# Refining a nanobody against a gammaproteobacterial hydrolase

Our target is a hydrolase from Gammaproteobacteria: MTKIYLFDWGDTLMIDFPGQRGKMCDWVTVQAVNGALDVLRKLSLNNNVYVATNAADSSENDIKNAFNRVGLSQYISGYFCKANLGIGKGTPEFFERIIERLNVDAKSVVMVGDTYDKDIEPAITVGIEVIWFNPTKQSHSTAHNVKQISHLSEIYM

Our starting nanobody is: QVQLQESGGGLVQAGGSLRLSCAASGTNVRGKYVGWYRQAPGKERELVAGINVLGSTDYADSVKGRFTISRDNAKNTVYLQMNSLKPEDTAVYYCAVDSFFFGGTREEYLYWGQGTQVTVSS

Predicted starting complex, target first:
């Protein structure tokens, strides 16, 4: 069954280096998270892949440019951000606007992200399937029934 | 620059058929919601048919069974096959594609074509 995969940007697909200023597309150094290329290449063969980010100051084109620099943009069908949705992550409404824009049922969508309170909990509330990318093995009191992975390649498992 | 160019409209007898085309440039129809809308004189623009990123289609009740939306990603083109046309189908038909710009109402986040006239005579 074809799915819609939503991925968070920072520390899910591209490394969010501490201490950097300005838009990621303008950073001196950008780097993909381990496994990001392989997983996006494989998923995009039979699925639609989108980025869903809380970035407030980056436009869709800025985000695409950052992914171009790490060779990932060819596998991504679109980018959802505050600039083009009018709202950032942190509430279920962010995800409701995405499924409305795509005109799909929530059950067709999978959200992959590293920040439980922004990526996982609000997506669950909408009925979206979730995968918590948790390579540092953090604990969360409500996460015991949530699929967790430590490497992006585990999405196939 | 995004352009949506509709074609295939015209005058047709009731019971006839037309096929509308919407060729997109500056944006891709793949991976986006795409729809056909229509506006009759004095009426609000209404959704006629939509096709989502998964290929699932949706139709206004007034056109179900008569109209078919399809998409050709390789040609970056969307089609509306209109069969069994009725005088009530007379309108300007617009192609629309999600822009991925700001949020708000549907009209605010869609790119719109210029429209093509469909006139169905009795």
């Amino acid at each position: 069954m074809t799915k819609i995969y939503l991925f968070d940007w920072g520390d899910t697909l591209m490394i969010d280096f501490p201490g950097q200023r300005g838009k990621m597309c303008d950073w001196v150094t950008v780097q993909a998270v381990n496994g990001a290329l392989d997983v996006l290449r494989k998923l995009s063969l039979n699925n639609n892949v989108y980025v869903a980010t809380n970035a407030a100051d980056s436009s869709e084109n800025d985000i695409k440019n950052a992914f171009n620099r790490v060779g990932l943009s060819q596998y991504i069908s679109g980018y959802f951000c505050k600039a083009n949705l009018g709202i950032g992550k942190g509430t279920p409404e962010f995800f409701e606007r995405i499924i409305e824009r795509l005109n799909v049922d929530a059950k067709s969508v999978v959200m992959v992200g590293d920040t439980y309170d922004k990526d996982i909990e609000p997506a669950i509330t909408v009925g979206i399937e979730v995968i918590w990318f948790n390579p540092t093995k953090q604990s969360h009191s409500t996460a015991h029934n949530v699929k967790q992975i430590s490497h992006l390649s585990e999405i196939y498992m | 620059q995004v352009q949506l160019q509709e074609s295939g409209g015209g005058l047709v007898q009731a019971g006839g058929s037309l096929r509308l085309s919407c060729a997109a440039s500056g944006t891709n129809v793949r991976g986006k919601y795409v729809g056909w809308y229509r506006q009759a004189p004095g009426k609000e623009r209404e959704l006629v048919a939509g096709i989502n990123v998964l290929g699932s289609t949706d139709y206004a009740d007034s056109v179900k069974g008569r109209f078919t939306i399809s998409r050709d990603n390789a040609k970056n083109t969307v089609y509306l096959q209109m069969n069994s046309l009725k005088p009530e189908d007379t309108a300007v038909y617009y192609c629309a594609v999600d822009s991925f710009f700001f949020g708000g109402t549907r009209e605010e986040y869609l790119y719109w074509g210029q429209g093509t006239q469909v006139t169905v005579s009795s």

Let's look at the site, numbering each chain sequentially rather than by an antibody scheme. The target offers strand residues, including I4, Y50 and F80, beside a helix that carries R101 and L102 and runs into a loop at N103. All three of the nanobody's binding loops, the CDRs, reach this surface.

Every structure and binding effect here is a prediction, and nothing has been measured. Each step makes replacements in the best design so far, which we call the reference.

## Step 1: D98->W and F100->V

We begin in CDR3. D98 forms a salt bridge with target R101, while F100 lies against target Y50, E60, G78 and F80. The pair is predicted to diminish binding sharply, and no reliable complex emerges. Tryptophan removes the charge and valine removes a broad ring, so either could be responsible.

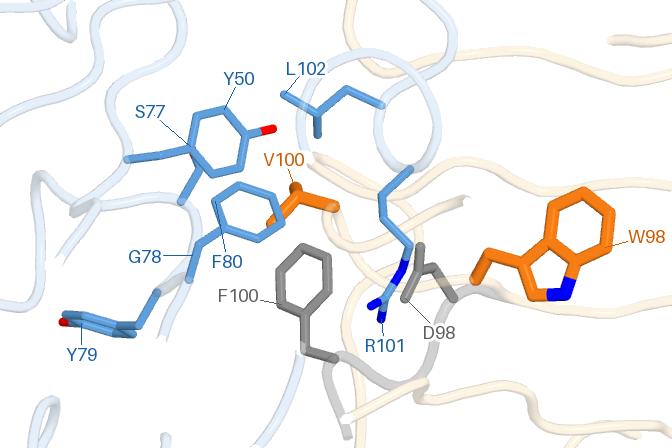
D98->W and F100->V are overlaid on the earlier pose near target Y50, F80 and R101, with old side chains gray, new ones orange and target residues blue. Throughout, dashed lines are the polar contacts of just the one model drawn; the text goes by what most predictions agree on, which may be fewer bonds.

## Step 2: V34->A and T105->S

Both replacements trim a side chain with no lasting target contact, V34 in CDR1 and T105 in CDR3. Together they are predicted to boost binding, and we carry both forward. Neither new residue engages the target steadily, so the contacts don't explain the gain.

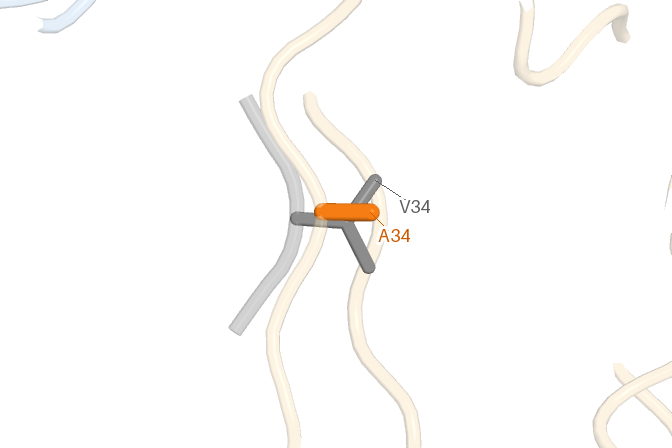
V34->A is shown with no target residue near enough to draw.

## Step 3: N52->A

In CDR2, N52 rests against target N103 and hydrogen-bonds to its backbone. Alanine here is predicted to diminish binding greatly, leaving the nanobody's placement uncertain. Because this replacement comes alone, we can assign it the loss. The likely reason is that a methyl group cannot supply the amide's hydrogen bond.

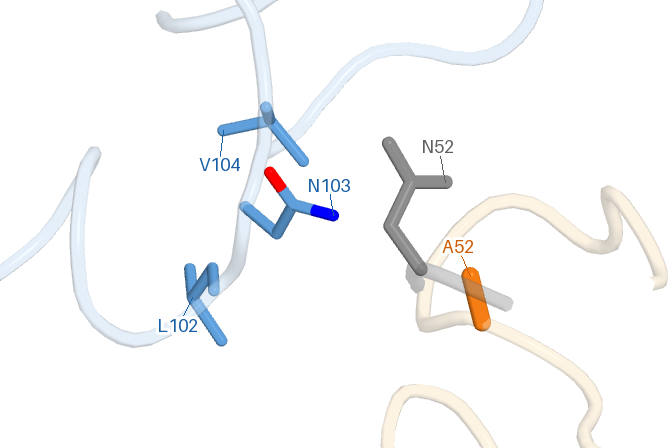
N52->A appears beside target L102, N103 and V104.

## Step 4: Y33->F and L54->Q

Y33 in CDR1 leans on target N103, and L54 in CDR2 nestles among target T2, I4 and V104. These replacements are predicted to diminish binding severely, with no dependable structure to inspect. Polar glutamine probably suits that largely nonpolar patch poorly, although the missing tyrosine hydroxyl may also matter.

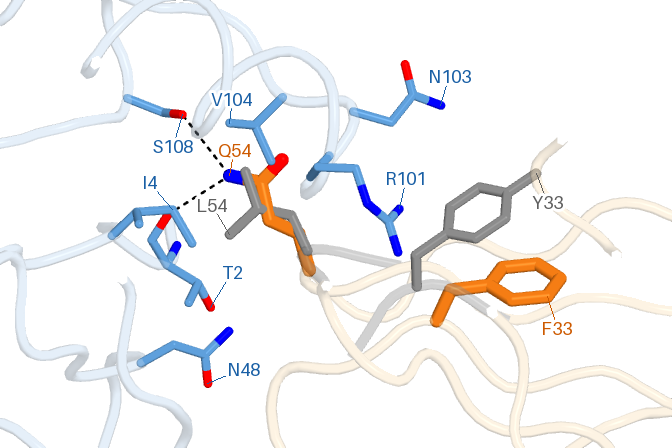
Y33->F and L54->Q are drawn with target T2, I4, N103 and V104.

## Step 5: L54->Q and F100->M

Now the same glutamine, facing target I4 and V104, accompanies a replacement of F100, which covers target Y50, G78 and F80. The combination is predicted to diminish binding steeply, and the binding mode is unresolved. Flexible methionine may be a poor substitute for a flat ring, but we cannot separate its effect from glutamine's.

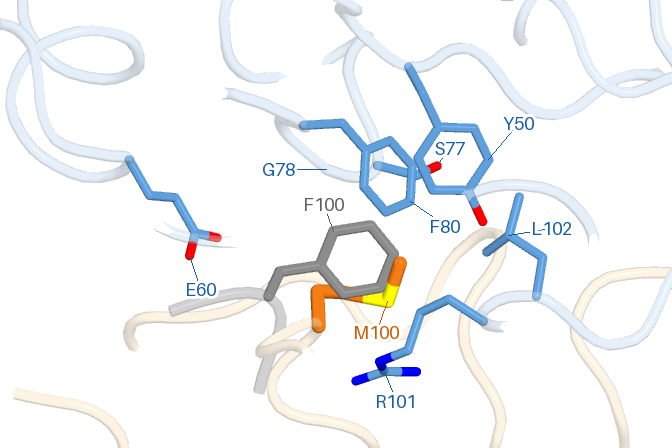
F100->M sits among target Y50, G78, F80 and L102.

## Step 6: K32->I and Y109->S

K32 in CDR1 only grazes target Y50 and S77, whereas Y109 in CDR3 lies against target R101. Replacing both is predicted to diminish binding by a wide margin, without a trustworthy pose. Serine probably offers arginine too little surface, though branched isoleucine could also disturb CDR1.

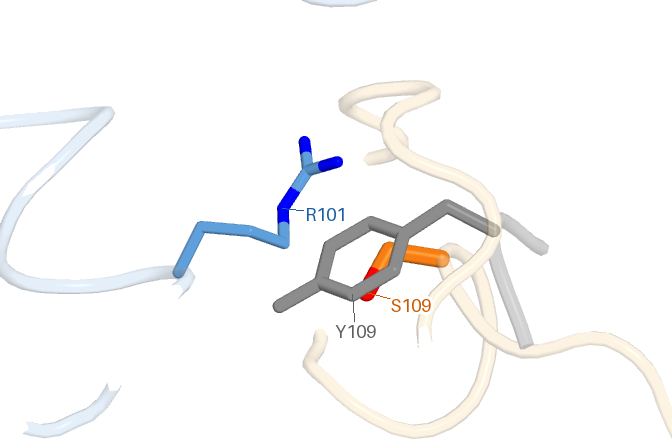
Y109->S is shown next to target R101.

## Step 7: Y33->S and F100->L

Here we remove the rings of Y33, beside target N103, and F100, against target Y50, G78 and F80. This is predicted to diminish binding strongly, and no convincing arrangement appears. Like valine and methionine, leucine keeps position 100 hydrophobic, which suggests that ring shape matters. Each comes with a second replacement, however, so that reading is tentative.

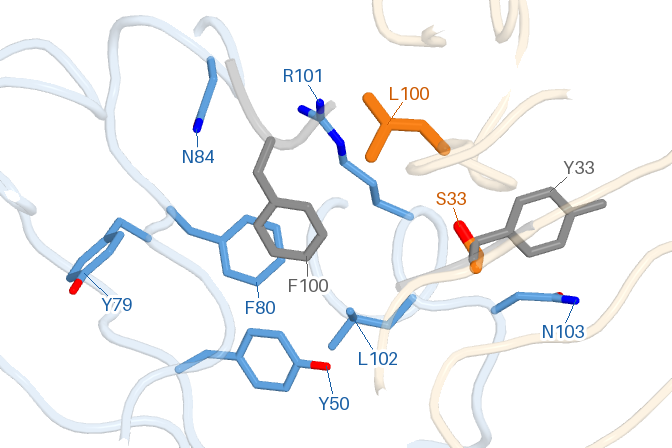
Y33->S and F100->L are overlaid on the earlier pose near target Y50, F80 and N103.

## Step 8: Y33->F and N52->R

Both original residues meet target N103, with N52 bonding to its backbone. The pair is predicted to diminish binding drastically, leaving no clear pose. Arginine can donate hydrogen bonds, but is probably too long to reproduce asparagine's geometry. The phenylalanine's share remains unknown.

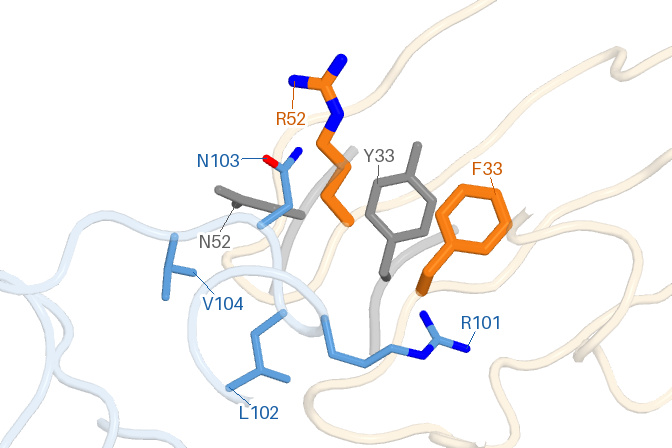
Y33->F and N52->R face target R101, L102, N103 and V104.

## Step 9: N52->K and V53->P

Next to N52 and its bond with target N103, V53 touches target I4 and L102 and makes a backbone hydrogen bond to target N48. Lysine and proline are predicted to diminish binding heavily, and the complex is poorly defined. Lysine may overreach, while proline removes a backbone NH and could distort CDR2.

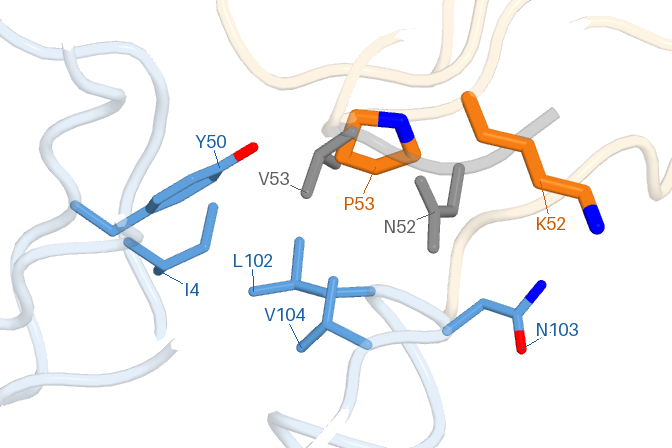
N52->K and V53->P appear with target I4, L102 and N103.

## Step 10: G104->A and L110->Y

Neither of these CDR3 residues has a persistent partner on the target. The replacements are predicted to boost binding, and both join the reference.

The new residues make no steady contact either, but the loop's other contacts shift. Binder F100 gains a backbone hydrogen bond to target R101 and packing against L102, giving up its contact with G78 and its bond to N84. Binder F101 now meets target N84. Perhaps one or both replacements favor a different loop shape.

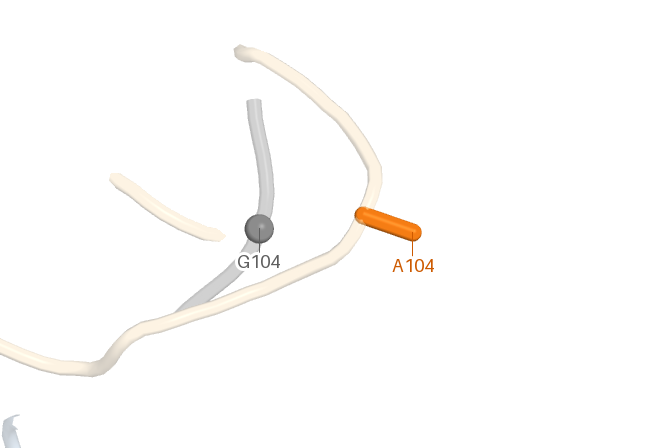
G104->A is shown with the old binder overlaid on the new pose and no target residue within drawing range.

## Step 11: G31->V

G31 in CDR1 hydrogen-bonds through its backbone to target Y50. Valine alone is predicted to diminish binding dramatically, with no credible placement on the target. Glycine fits tight spaces and adopts backbone angles that valine resists, so crowding or strain is a plausible cause.

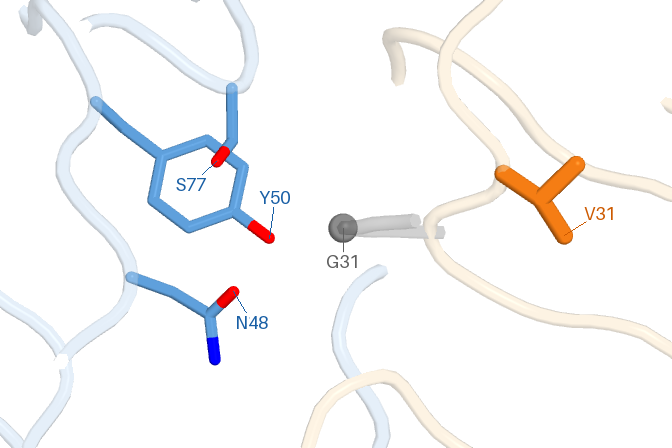
G31->V is overlaid on the earlier pose beside target N48, Y50 and S77.

## Step 12: S99->Y and F102->V

In CDR3, S99 just brushes target E60 and R101. F102 rests on target L85 and R97 and bonds backbone to backbone with target N84. Changing both is predicted to diminish binding sharply, and the new contacts are uncertain. Tyrosine may crowd the interface, or valine may cover too little of it.

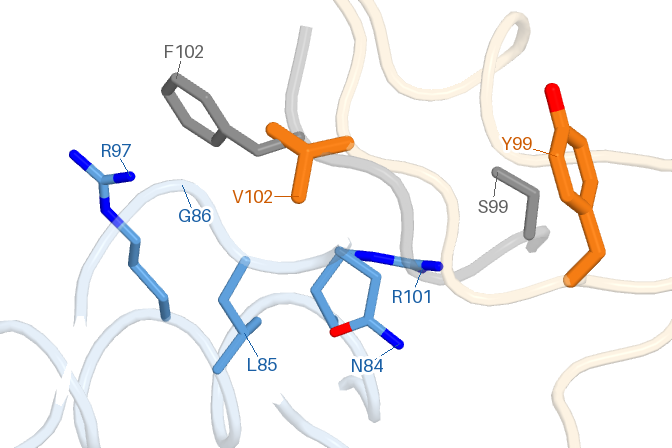
S99->Y and F102->V are drawn with target N84, L85, R97 and R101.

## Step 13: S56->K

S56 sits in CDR2 without a stable target contact. Lysine is predicted to boost binding, so this becomes our reference. It finds no steady partner either. A longer-range effect of its charge is possible, but the contacts offer no explanation.

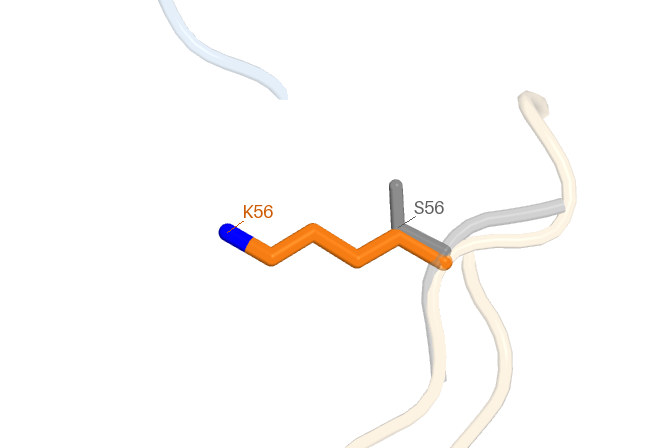
S56->K appears with no target residue close enough to include.

## Step 14: D98->S and S99->L

We return to D98, paired with target R101, and S99, in glancing contact with target E60 and R101. These replacements are predicted to diminish binding greatly, and no settled pose results. As in step 1, the charge behind the salt bridge is gone. That is a likely cause, though leucine's bulk could contribute.

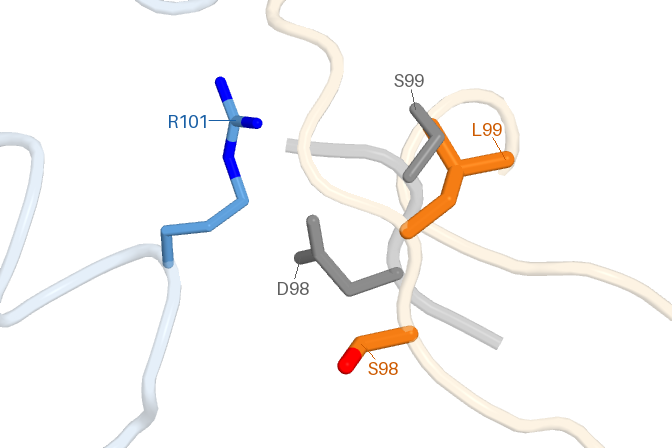
D98->S and S99->L lie beside target R101.

## Step 15: V53->A and Y109->D

V53 touches target I4 and L102, while Y109 lies against target R101 and bonds to it through the backbone. The pair is predicted to diminish binding, so we keep the reference.

A53 loses target I4 but still touches L102, and its backbone bonds to target N48 and L102. D109 forms a salt bridge with target R101, and binder R30 bonds to the backbones of target S44 and N47. Notice that added polar contacts need not help, perhaps because polar groups must shed water to form them.

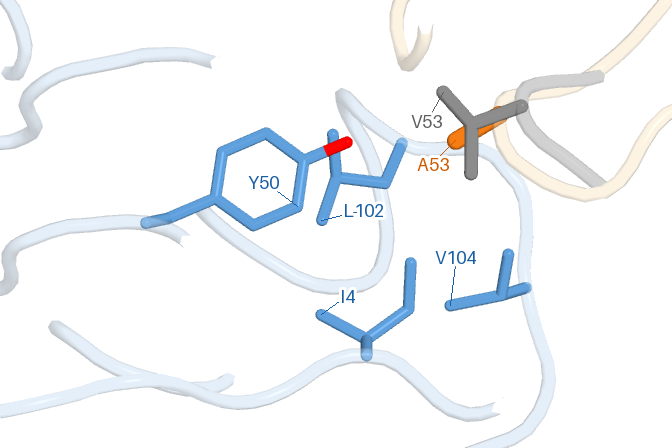
V53->A is shown with target I4, Y50, L102 and V104.

## Step 16: V53->A and Y109->W

Again we shorten V53 beside target I4 and L102, while the tyrosine against target R101 becomes tryptophan. This combination is predicted to boost binding, and we keep both replacements.

A53 makes the same contacts as in step 15, and binder R30 bonds to the backbone of target S44. W109 retains tyrosine's contacts with target R101 and also reaches E100. Only position 109 differs from step 15, so the predictions prefer tryptophan to aspartate, probably for its broad packing surface. Whether alanine itself helps remains open.

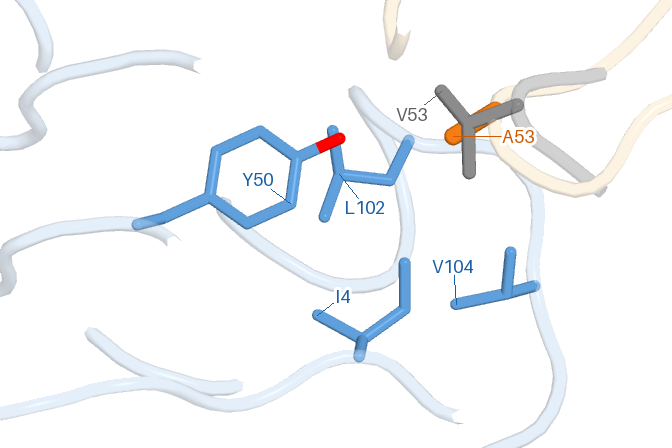
V53->A sits among target I4, Y50, L102 and V104.

## The resulting design

Step 16 gives our best design overall: QVQLQESGGGLVQAGGSLRLSCAASGTNVRGKYAGWYRQAPGKERELVAGINALGKTDYADSVKGRFTISRDNAKNTVYLQMNSLKPEDTAVYYCAVDSFFFGASREEWYYWGQGTQVTVSS

It carries V34->A, V53->A, S56->K, G104->A, T105->S, Y109->W and L110->Y. Together these are predicted to boost binding greatly over the start, with a confidently modelled interface.

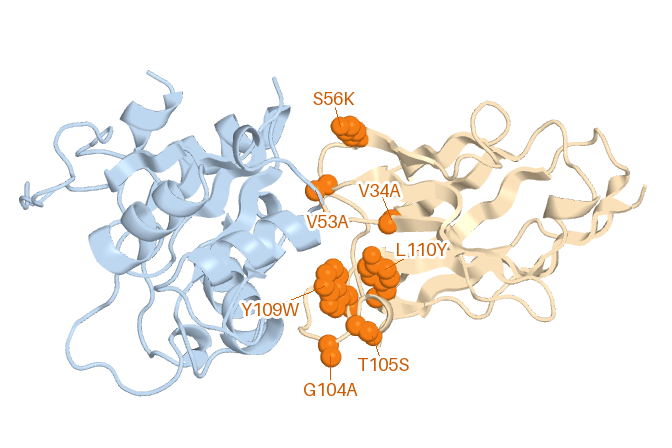
The whole complex shows the target in pale blue and the binder in pale orange, with side chains that differ from the start as orange spheres.

## What this target wants from a binder

The predictions favor glycine at binder position 31, beside target Y50, and asparagine at 52, bonded to the backbone of target N103. Single replacements support both.

Paired replacements make the remaining interface preferences less certain. Around target R101, the predictions favor aspartate at binder position 98 and a large aromatic at 109. They favor phenylalanine at 100 against target Y50 and F80, and at 102 against target L85 and R97. They also retain binder Y33 beside target N103, L54 on the patch around target I4, and a small nonpolar residue at 53 with its backbone free to bond.

What should we avoid? The predictions disfavor designs that add bulk at binder position 31 or 99, lose the amide at 52 or the charge at 98, make 54 polar, or strip away contacting rings. Positions without steady target contact appear more accommodating, and they supply several of the predicted gains.